Changes to a nanobody against glycine cleavage system H protein

The target is the glycine cleavage system H protein of Aromatoleum aromaticum. The site spans strands and loops that mix acidic and hydrophobic side chains, next to a short helical stretch. All structures and binding effects here are computed, and would take experiments to confirm.

Target sequence: MSNVPAELKYTKSHEWIRVEADGSLTIGVTDHAQEALGDVVFLELPEAGRQLAAGEACAVIESVKAASDIYAPVDGEVIASNQDAVDAPESVNADAYAAWLFKLKPANAGDVAALLDAQGYQAEIANA

Starting nanobody: DVQLVESGGGLVQPGGSLRLSCAASGFTFSDYPLGWFRQAPGKEREFIGTITSRVSRAWYAVSEKGRFTISRDNSKNTLYLQMNSLRPEDTAVYYCARKSRGIFGDEFDYWGQGTLVTVSS

Structure prediction before any mutation:
């Protein structure tokens, strides 16, 4: 069973979200997603300042087995992307929850309440 | 209504090229990854490759080894398959399909009716 930290929020598209103390969001792909992808070889991440709509495809992750979109979990503005992850994409496989990909300032702080908690995500991946 | 309509199939000689098109409607095309499949007579449907929605990054099954190129034009809501160096073994009905957003792996939820490609000397 994939590791699903209890303190994070999740999407059905396999992003994890950490809500930071200042209200910003840190986003990456779950341990389940990196297991399914296999060896990650390429990342392209959104530029800081970009405005995203919830559900908008905003980044790309490629492995030896697949290429996939990464989706914005909520409306917001990109405030940072992780160049260290771009430079060393295999860090996603090593620890998906340490290898954050980008950060958002959400347009509406309450939007995160609609995201899955760990139990909701575990149910999602158990029924897949 | 989600619709995918393939075109561009036909008769071609071995070594020739074709470009297939897949015209999409009924959804926000630029938000979905897409894929191409083919089915030869008497064979199971075979995955050719997929393309992401952003950056248009394509991924291919190993059997096609550089002969086929997937591309998309989001301004025209159209997916393409460029096929070069065609062989008789490429004779099949070719299908485009929409990949479900947010699920890694294998789920394609809408399919076109297909376009026939015949490679014959």
């Amino acid at each position: 069973m994939s590791n699903v930290p209890a303190e994070l929020k999740y999407t059905k598209s396999h992003e994890w979200i950490r809500v930071e103390a200042d209200g910003s969001l840190t986003i990456g792909v779950t341990d389940h997603a990196q297991e399914a992808l296999g060896d990650v070889v390429f990342l392209e991440l959104p530029e800081a300042g970009r405005q995203l709509a919830a559900g908008e495809a905003c980044a790309v992750i490629e492995s030896v087995k697949a290429a996939s979109d990464i989706y914005a979990p909520v409306d917001g503005e990109v405030i940072a992307s992780n160049q260290d992850a771009v430079d060393a994409p295999e860090s996603v496989n090593a620890d998906a929850y340490a290898a954050w990909l980008f950060k958002l300032k959400p347009a509406n702080a309450g939007d995160v309440a609609a995201l899955l908690d760990a139990q909701g995500y575990q149910a999602e991946i158990a029924n897949a | 209504d989600v619709q995918l309509v393939e075109s561009g199939g036909g008769l071609v000689q071995p070594g020739g090229s074709l470009r297939l098109s897949c015209a999409a409607s009924g959804f926000t095309f630029s938000d979905y990854p897409l894929g191409w499949f083919r089915q030869a007579p008497g064979k199971e449907r075979e995955f050719i490759g997929t393309i992401t929605s952003r950056v248009s990054r394509a991924w291919y099954a190993v059997s096609e080894k550089g002969r086929f190129t997937i591309s998309r034009d989001n301004s025209k809501n159209t997916l393409y398959l460029q096929m070069n160096s065609l062989r008789p073994e490429d004779t099949a009905v070719y299908y485009c399909a929409r990949k479900s957003r947010g699920i890694f792996g294998d789920e394609f939820d809408y399919w076109g009716q297909g376009t026939l490609v015949t490679v014959s000397s």

Numbering is sequential along each chain and follows no antibody scheme. The starting binder makes most of its contacts through CDR2, with CDR3 adding Arg101 and Phe104. Each step is made on the baseline, the best design up to that point.

Step 1 is F104L+E107D, and the complex is likely about as tight as with the baseline. In CDR3, Phe104 rests on target His14, while leucine also reaches target His32 and Ala36, and binder Ile103 picks up target Val29. Neither acid at binder position 107 holds a steady contact. The wider packing brings no clear benefit, so the starting design stays.

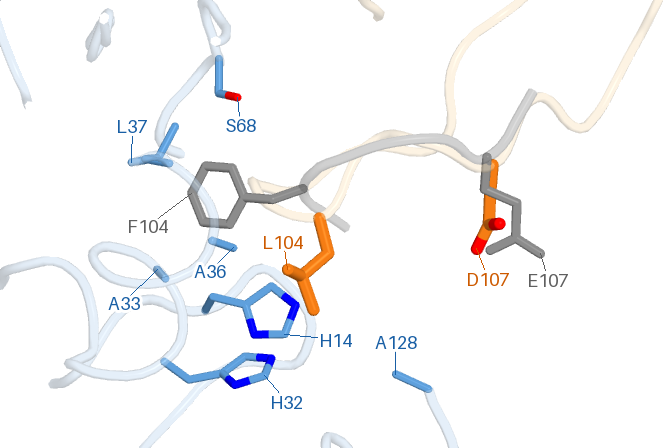
F104L+E107D near target His14, His32 and Ala36, with old side chains gray, new ones orange and target residues blue. Each close-up shows one of several predicted models, with close polar atoms joined by dashes; a bond that most other predictions lack is treated as absent in the text.

Step 2 is D31V+R101Q, and in a word the prediction is worse. Asp31 in CDR1 only grazes the target, whereas Arg101 in CDR3 hydrogen-bonds to the backbone of target Gly55 and lies against target Tyr71. The shorter glutamine may not manage both, though the variant cannot be placed reliably and either change could be responsible. Neither is kept.

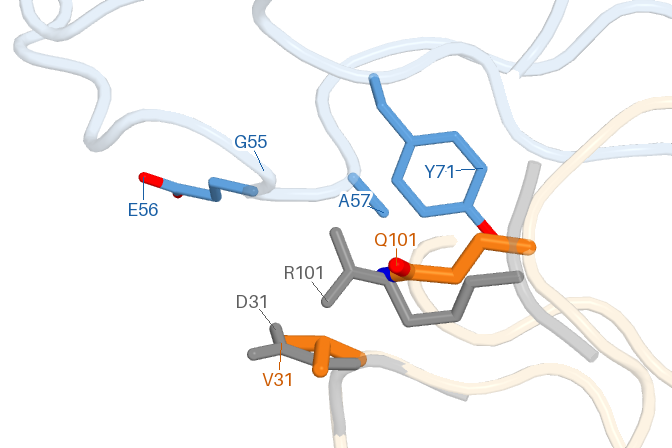
D31V+R101Q with target Gly55, Glu56, Ala57 and Tyr71.

On the prediction for step 3, T52F+S53Y+R54W+G102N would make binding weaker. Binder residues 52 to 54 sit close against target Ala67 to Asp69, with hydrogen bonds to Asp69, while binder Gly102 makes only glancing contact. Three aromatic rings plausibly crowd this part of CDR2, but there is no dependable structure to show it. The baseline stands.

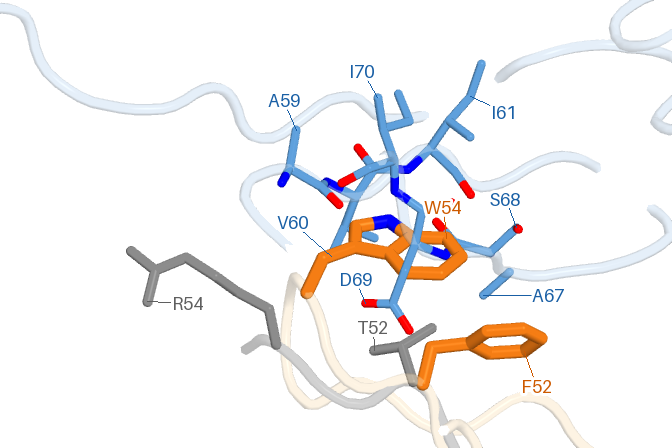
T52F and R54W, overlaid on the earlier pose, with target Val60, Ala67, Ser68 and Asp69.

In silico, D31S+R54H+R57K+R101S in step 4 should lower affinity. Three contacting binder arginines go at once, including Arg57, which lies across target Phe42 and Val60 and forms a salt bridge with target Glu62. Lysine keeps the charge but lacks arginine's flat, hydrogen-bonding tip. With the variant's position uncertain, no one loss can be blamed, and the set is dropped.

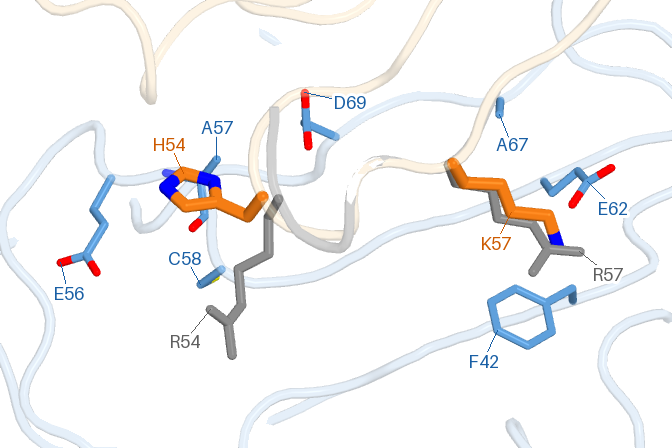
R54H and R57K, overlaid on the earlier pose, with target Phe42, Ala57, Glu62 and Asp69.

Following S53G+R54E in step 5, predicted binding is reduced. Glycine removes the binder hydroxyl that bonds to target Asp69. Binder Arg54 sits near the like charge of target Arg50, but glutamate would face acidic target neighbours such as Asp69. That repulsion is only a possible cause, since no clear binding mode emerges. Both changes are discarded.

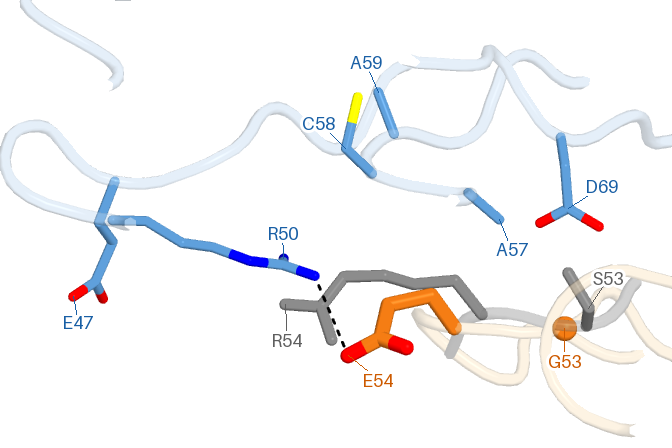
S53G+R54E with target Arg50, Ala57, Cys58 and Asp69.

Step 6 is D31N+P33V+K99R+F104V, and the complex is likely tighter than with the baseline. Three marginal binder positions become engaged. In CDR1, Asn31 meets target Glu56 and makes hydrogen bonds with target Ala57 and Tyr71, while Val33 settles against target Asp69. In CDR3, Arg99 bonds to target Ser68 and the backbone of target Ala67, which lysine had only brushed. Binder position 104 trades target His14 for Ala36, and binder Ile103 gains target Val29. The new hydrogen bonds are a plausible source of the gain, although no change is isolated. All four enter the baseline.

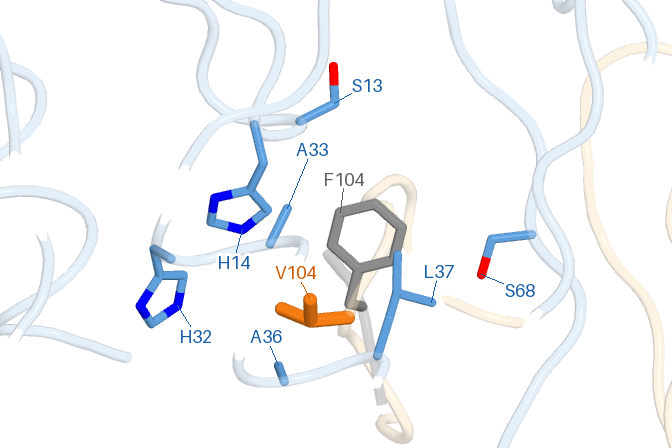
F104V with target His14, His32, Ala36 and Leu37.

Step 7 is V104L+E107D, best summed up as neutral in the prediction. Leucine extends the binder's contact from target Ala36 to His14, His32 and Ala33, and binder position 107 remains unengaged. As in step 1, covering more of this patch seems to add little. The baseline keeps Val104 and Glu107.

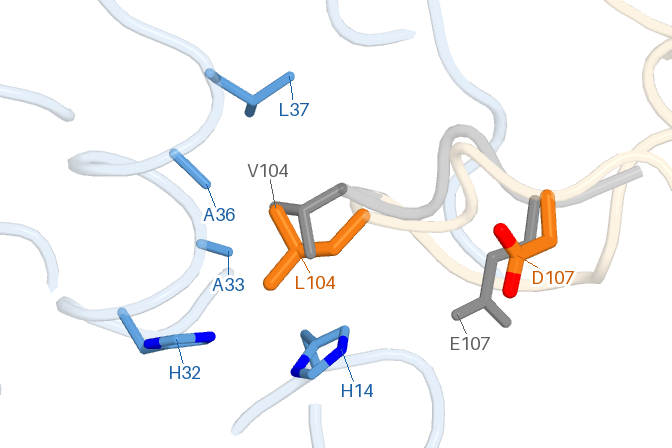
V104L+E107D with target His14, His32, Ala33 and Ala36.

As modelled in step 8, V33R+V55K+W59T+R101Q would make binding far weaker. In the baseline, Val33 touches target Asp69, Val55 touches target Glu44 and Val60, Trp59 covers target Lys65 and Ala66, and Arg101 holds target Gly55. Positive charges near those acids might look attractive, but long charged chains may fit poorly where valines sat, and threonine offers much less surface than tryptophan. The variant has no trustworthy placement and is set aside.

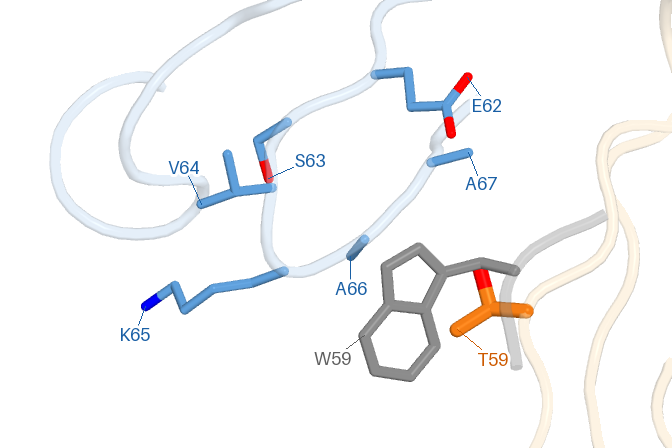
W59T with target Glu62, Lys65, Ala66 and Ala67.

By computation, R54H+I103E in step 9 should lower affinity sharply. Binder Arg54 by now has a salt bridge with target Glu44 and lies along target Cys58 to Val60. Binder Ile103 nestles among target His14, Val29, Ala33 and Leu37. Burying a carboxylate in that mostly nonpolar pocket would probably be costly, and histidine may lose the salt bridge, but the new contacts cannot be established. The baseline is unchanged.

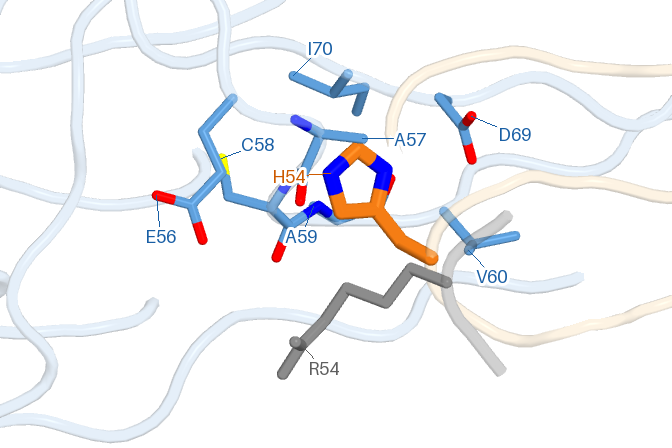
R54H, overlaid on the earlier pose, with target Cys58, Ala59, Val60 and Asp69.

After S53K+R57A in step 10, predicted binding is greatly reduced. Alanine cannot reproduce binder Arg57's salt bridge to target Glu62 and is unlikely to cover target Phe42 and Val60. Lysine may be too long for the place binder Ser53 occupies beside target Asp69, despite the complementary charge. No reliable complex distinguishes these explanations, and neither change is retained.

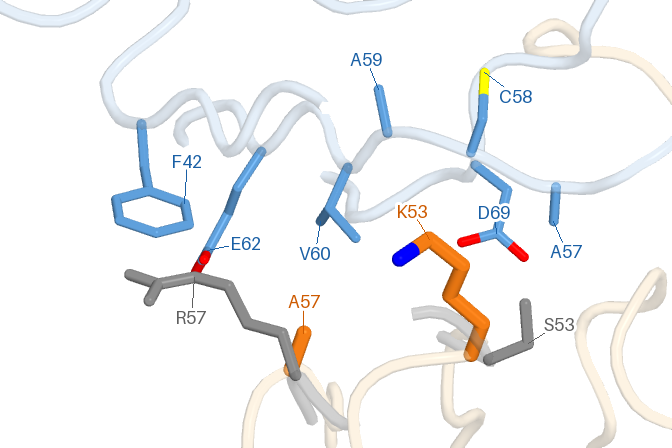
S53K+R57A with target Phe42, Val60, Glu62 and Asp69.

Step 11 is W59D+R101L, and the complex is likely looser than with the baseline. Aspartate removes the binder ring lying over target Lys65 and Ala66, and a leucine side chain cannot donate a hydrogen bond to target Gly55. Either loss could matter, though the variant's geometry is unresolved. The binder keeps Trp59 and Arg101.

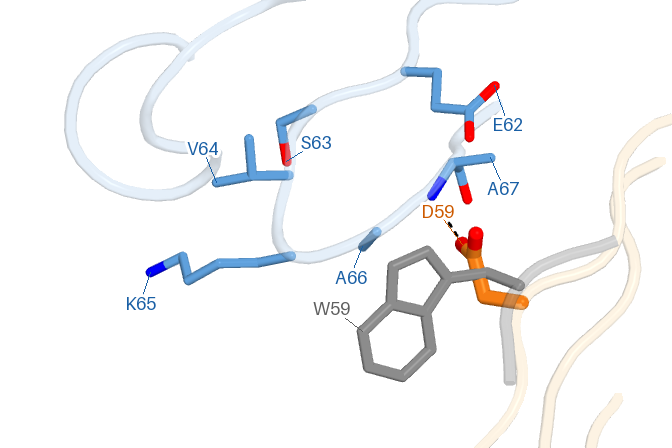
W59D beside target Glu62 through Ala67.

Step 12 is T52S+S53W+R54D+I103L, and the computed verdict is far worse. Two changes look mild, yet they reshape binder Thr52, against target Val60, Ala67 and Ser68, and binder Ile103 in its pocket. The other two put a bulky ring and an acid near target Asp69, echoing steps 3 and 5. Crowding and repulsion are reasonable guesses in the absence of a dependable structure. None carries forward.

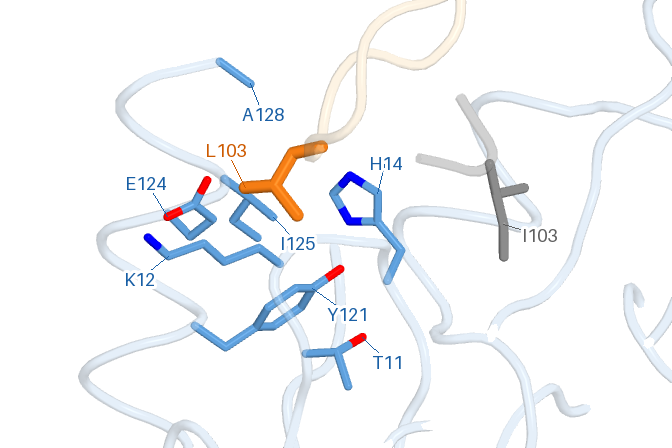
I103L, overlaid on the earlier pose, with target His14, Tyr121 and Ile125.

On the prediction for step 13, S53G+V55I would make binding stronger. Binder Gly53 gives up the side-chain hydrogen bond to target Asp69 but keeps the backbone one. Binder Ile55 adds target Ala59 to valine's contacts with target Glu44 and Val60. Between them, binder Arg54 shifts onto target Ala57, losing target Cys58 and the Glu44 salt bridge. The loop may simply sit more comfortably, and both changes join the baseline. Glycine's acceptability here points toward R54E as the trouble in step 5, although the background differs.

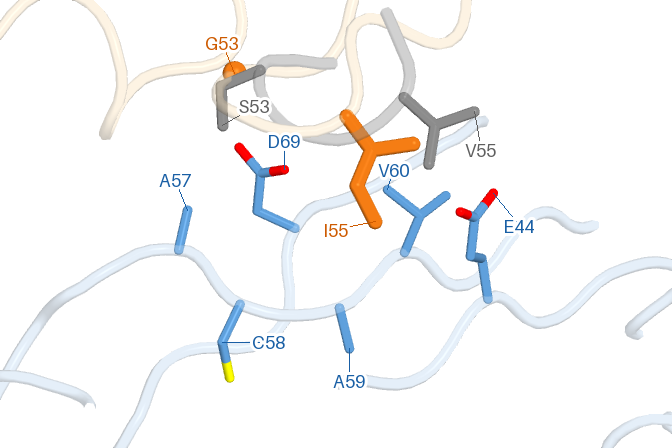
S53G+V55I with target Glu44, Ala59, Val60 and Asp69.

In silico, I55V+V104I in step 14 should leave affinity about the same. Binder position 55 lets go of target Ala59, while position 104 moves from target Leu37 to His14, His32, Ala33 and Ala36. Binder Ile103 gains a backbone hydrogen bond to target Ser68 and contact with target Ile70, and binder Arg57 loses its packing against target Glu62. The effects may cancel, or each may be small. The baseline retains Ile55 and Val104.

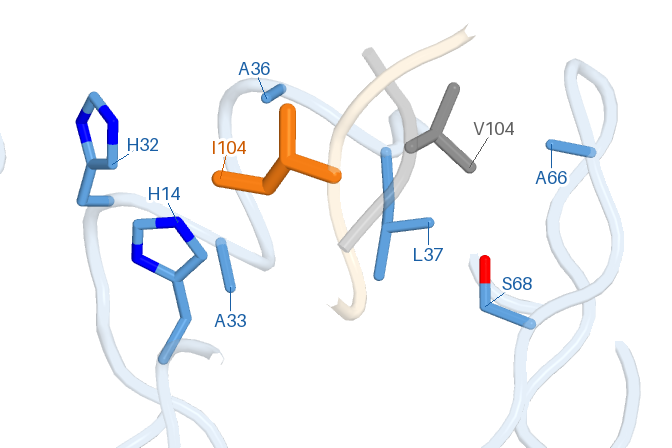
V104I with target His14, His32, Ala33, Ala36 and Leu37.

Following S56A+A58P in step 15, predicted binding is enhanced. Neither CDR2 position makes steady contact before or after, so direct contacts do not explain the result. Elsewhere, binder Arg54 shifts its packing from target Arg50 and Ala57 to Glu56, and binder Ile103 gains the backbone bond to target Ser68. Binder Arg57 loses packing against target Glu62 but keeps the salt bridge. Proline may stiffen the backbone between binder Arg57 and Trp59 in a useful shape, though its effect cannot be separated from alanine's. Both changes are kept.

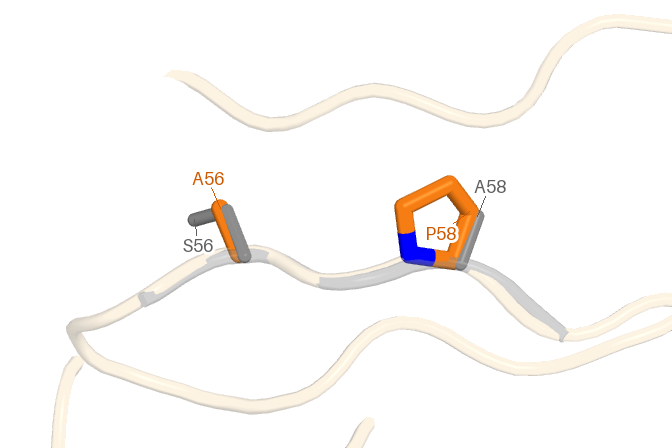
S56A+A58P, with no target residue close enough to be drawn.

Step 16 is I55K+W59V, and the complex is likely far looser than with the baseline. Binder Lys55 still touches target Glu44 and Val60, but loses target Ala59 and shows no salt bridge. Binder Val59 retains target Ala66 and Ala67 but misses target Glu62 and Lys65, which tryptophan reached. Binder Thr52 also loses target Val60, and binder Arg99 its bond to target Ala67, suggesting that the disturbance spreads. Neither change is adopted.

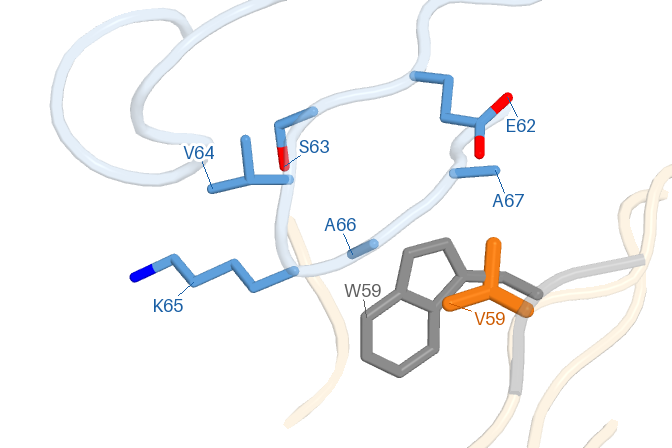
W59V with target Glu62, Lys65, Ala66 and Ala67.

The best design is the one from step 15, carrying D31N+P33V+S53G+V55I+S56A+A58P+K99R+F104V. It is predicted to bind far better than the start, with a confidently modelled interface.

Final sequence: DVQLVESGGGLVQPGGSLRLSCAASGFTFSNYVLGWFRQAPGKEREFIGTITGRIARPWYAVSEKGRFTISRDNSKNTLYLQMNSLRPEDTAVYYCARRSRGIVGDEFDYWGQGTLVTVSS

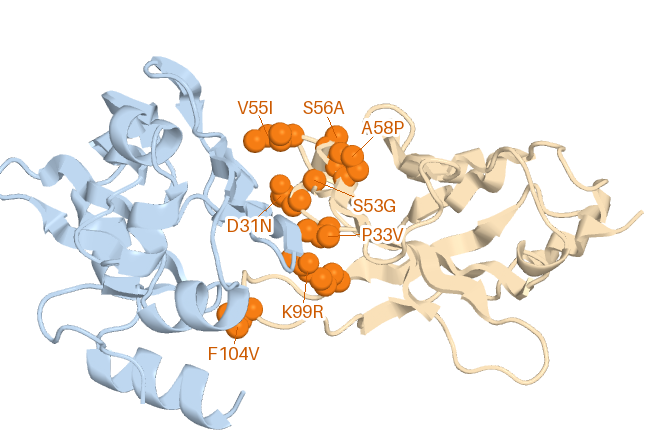
The final complex, with the target pale blue, the binder pale orange and side chains that differ from the start as orange spheres.

The predictions favor a binder that combines hydrogen bonds to the target's backbone with well-fitted hydrophobic contacts. In CDR2, that means compact residues at 52 and 53 beside target Ala67 to Asp69, isoleucine or valine at 55 over target Val60, and a broad aromatic at 59 over target Lys65 and Ala66. Binder Arg54 and Arg57 pair with target Glu56 and Glu62, and binder Ala56 and Pro58 are favored together without steady contacts of their own.

In the other loops, the favored binder has Asn31 bonding to target Ala57 and Tyr71, Val33 against target Asp69, Arg99 at target Ala67 and Ser68, and Arg101 at target Gly55. Its Ile103 occupies the pocket around target Val29, while position 104 accepts several hydrophobic side chains with no clear reward for extra contact.

The predictions disfavor variants with bulky residues at binder position 53, acids at 54 or 103, lysine at 55, small residues at 59, or replacements for the arginines at 54, 57 and 101. Each of these was tested alongside other changes, so the warnings are firmer for the combinations than for any single residue.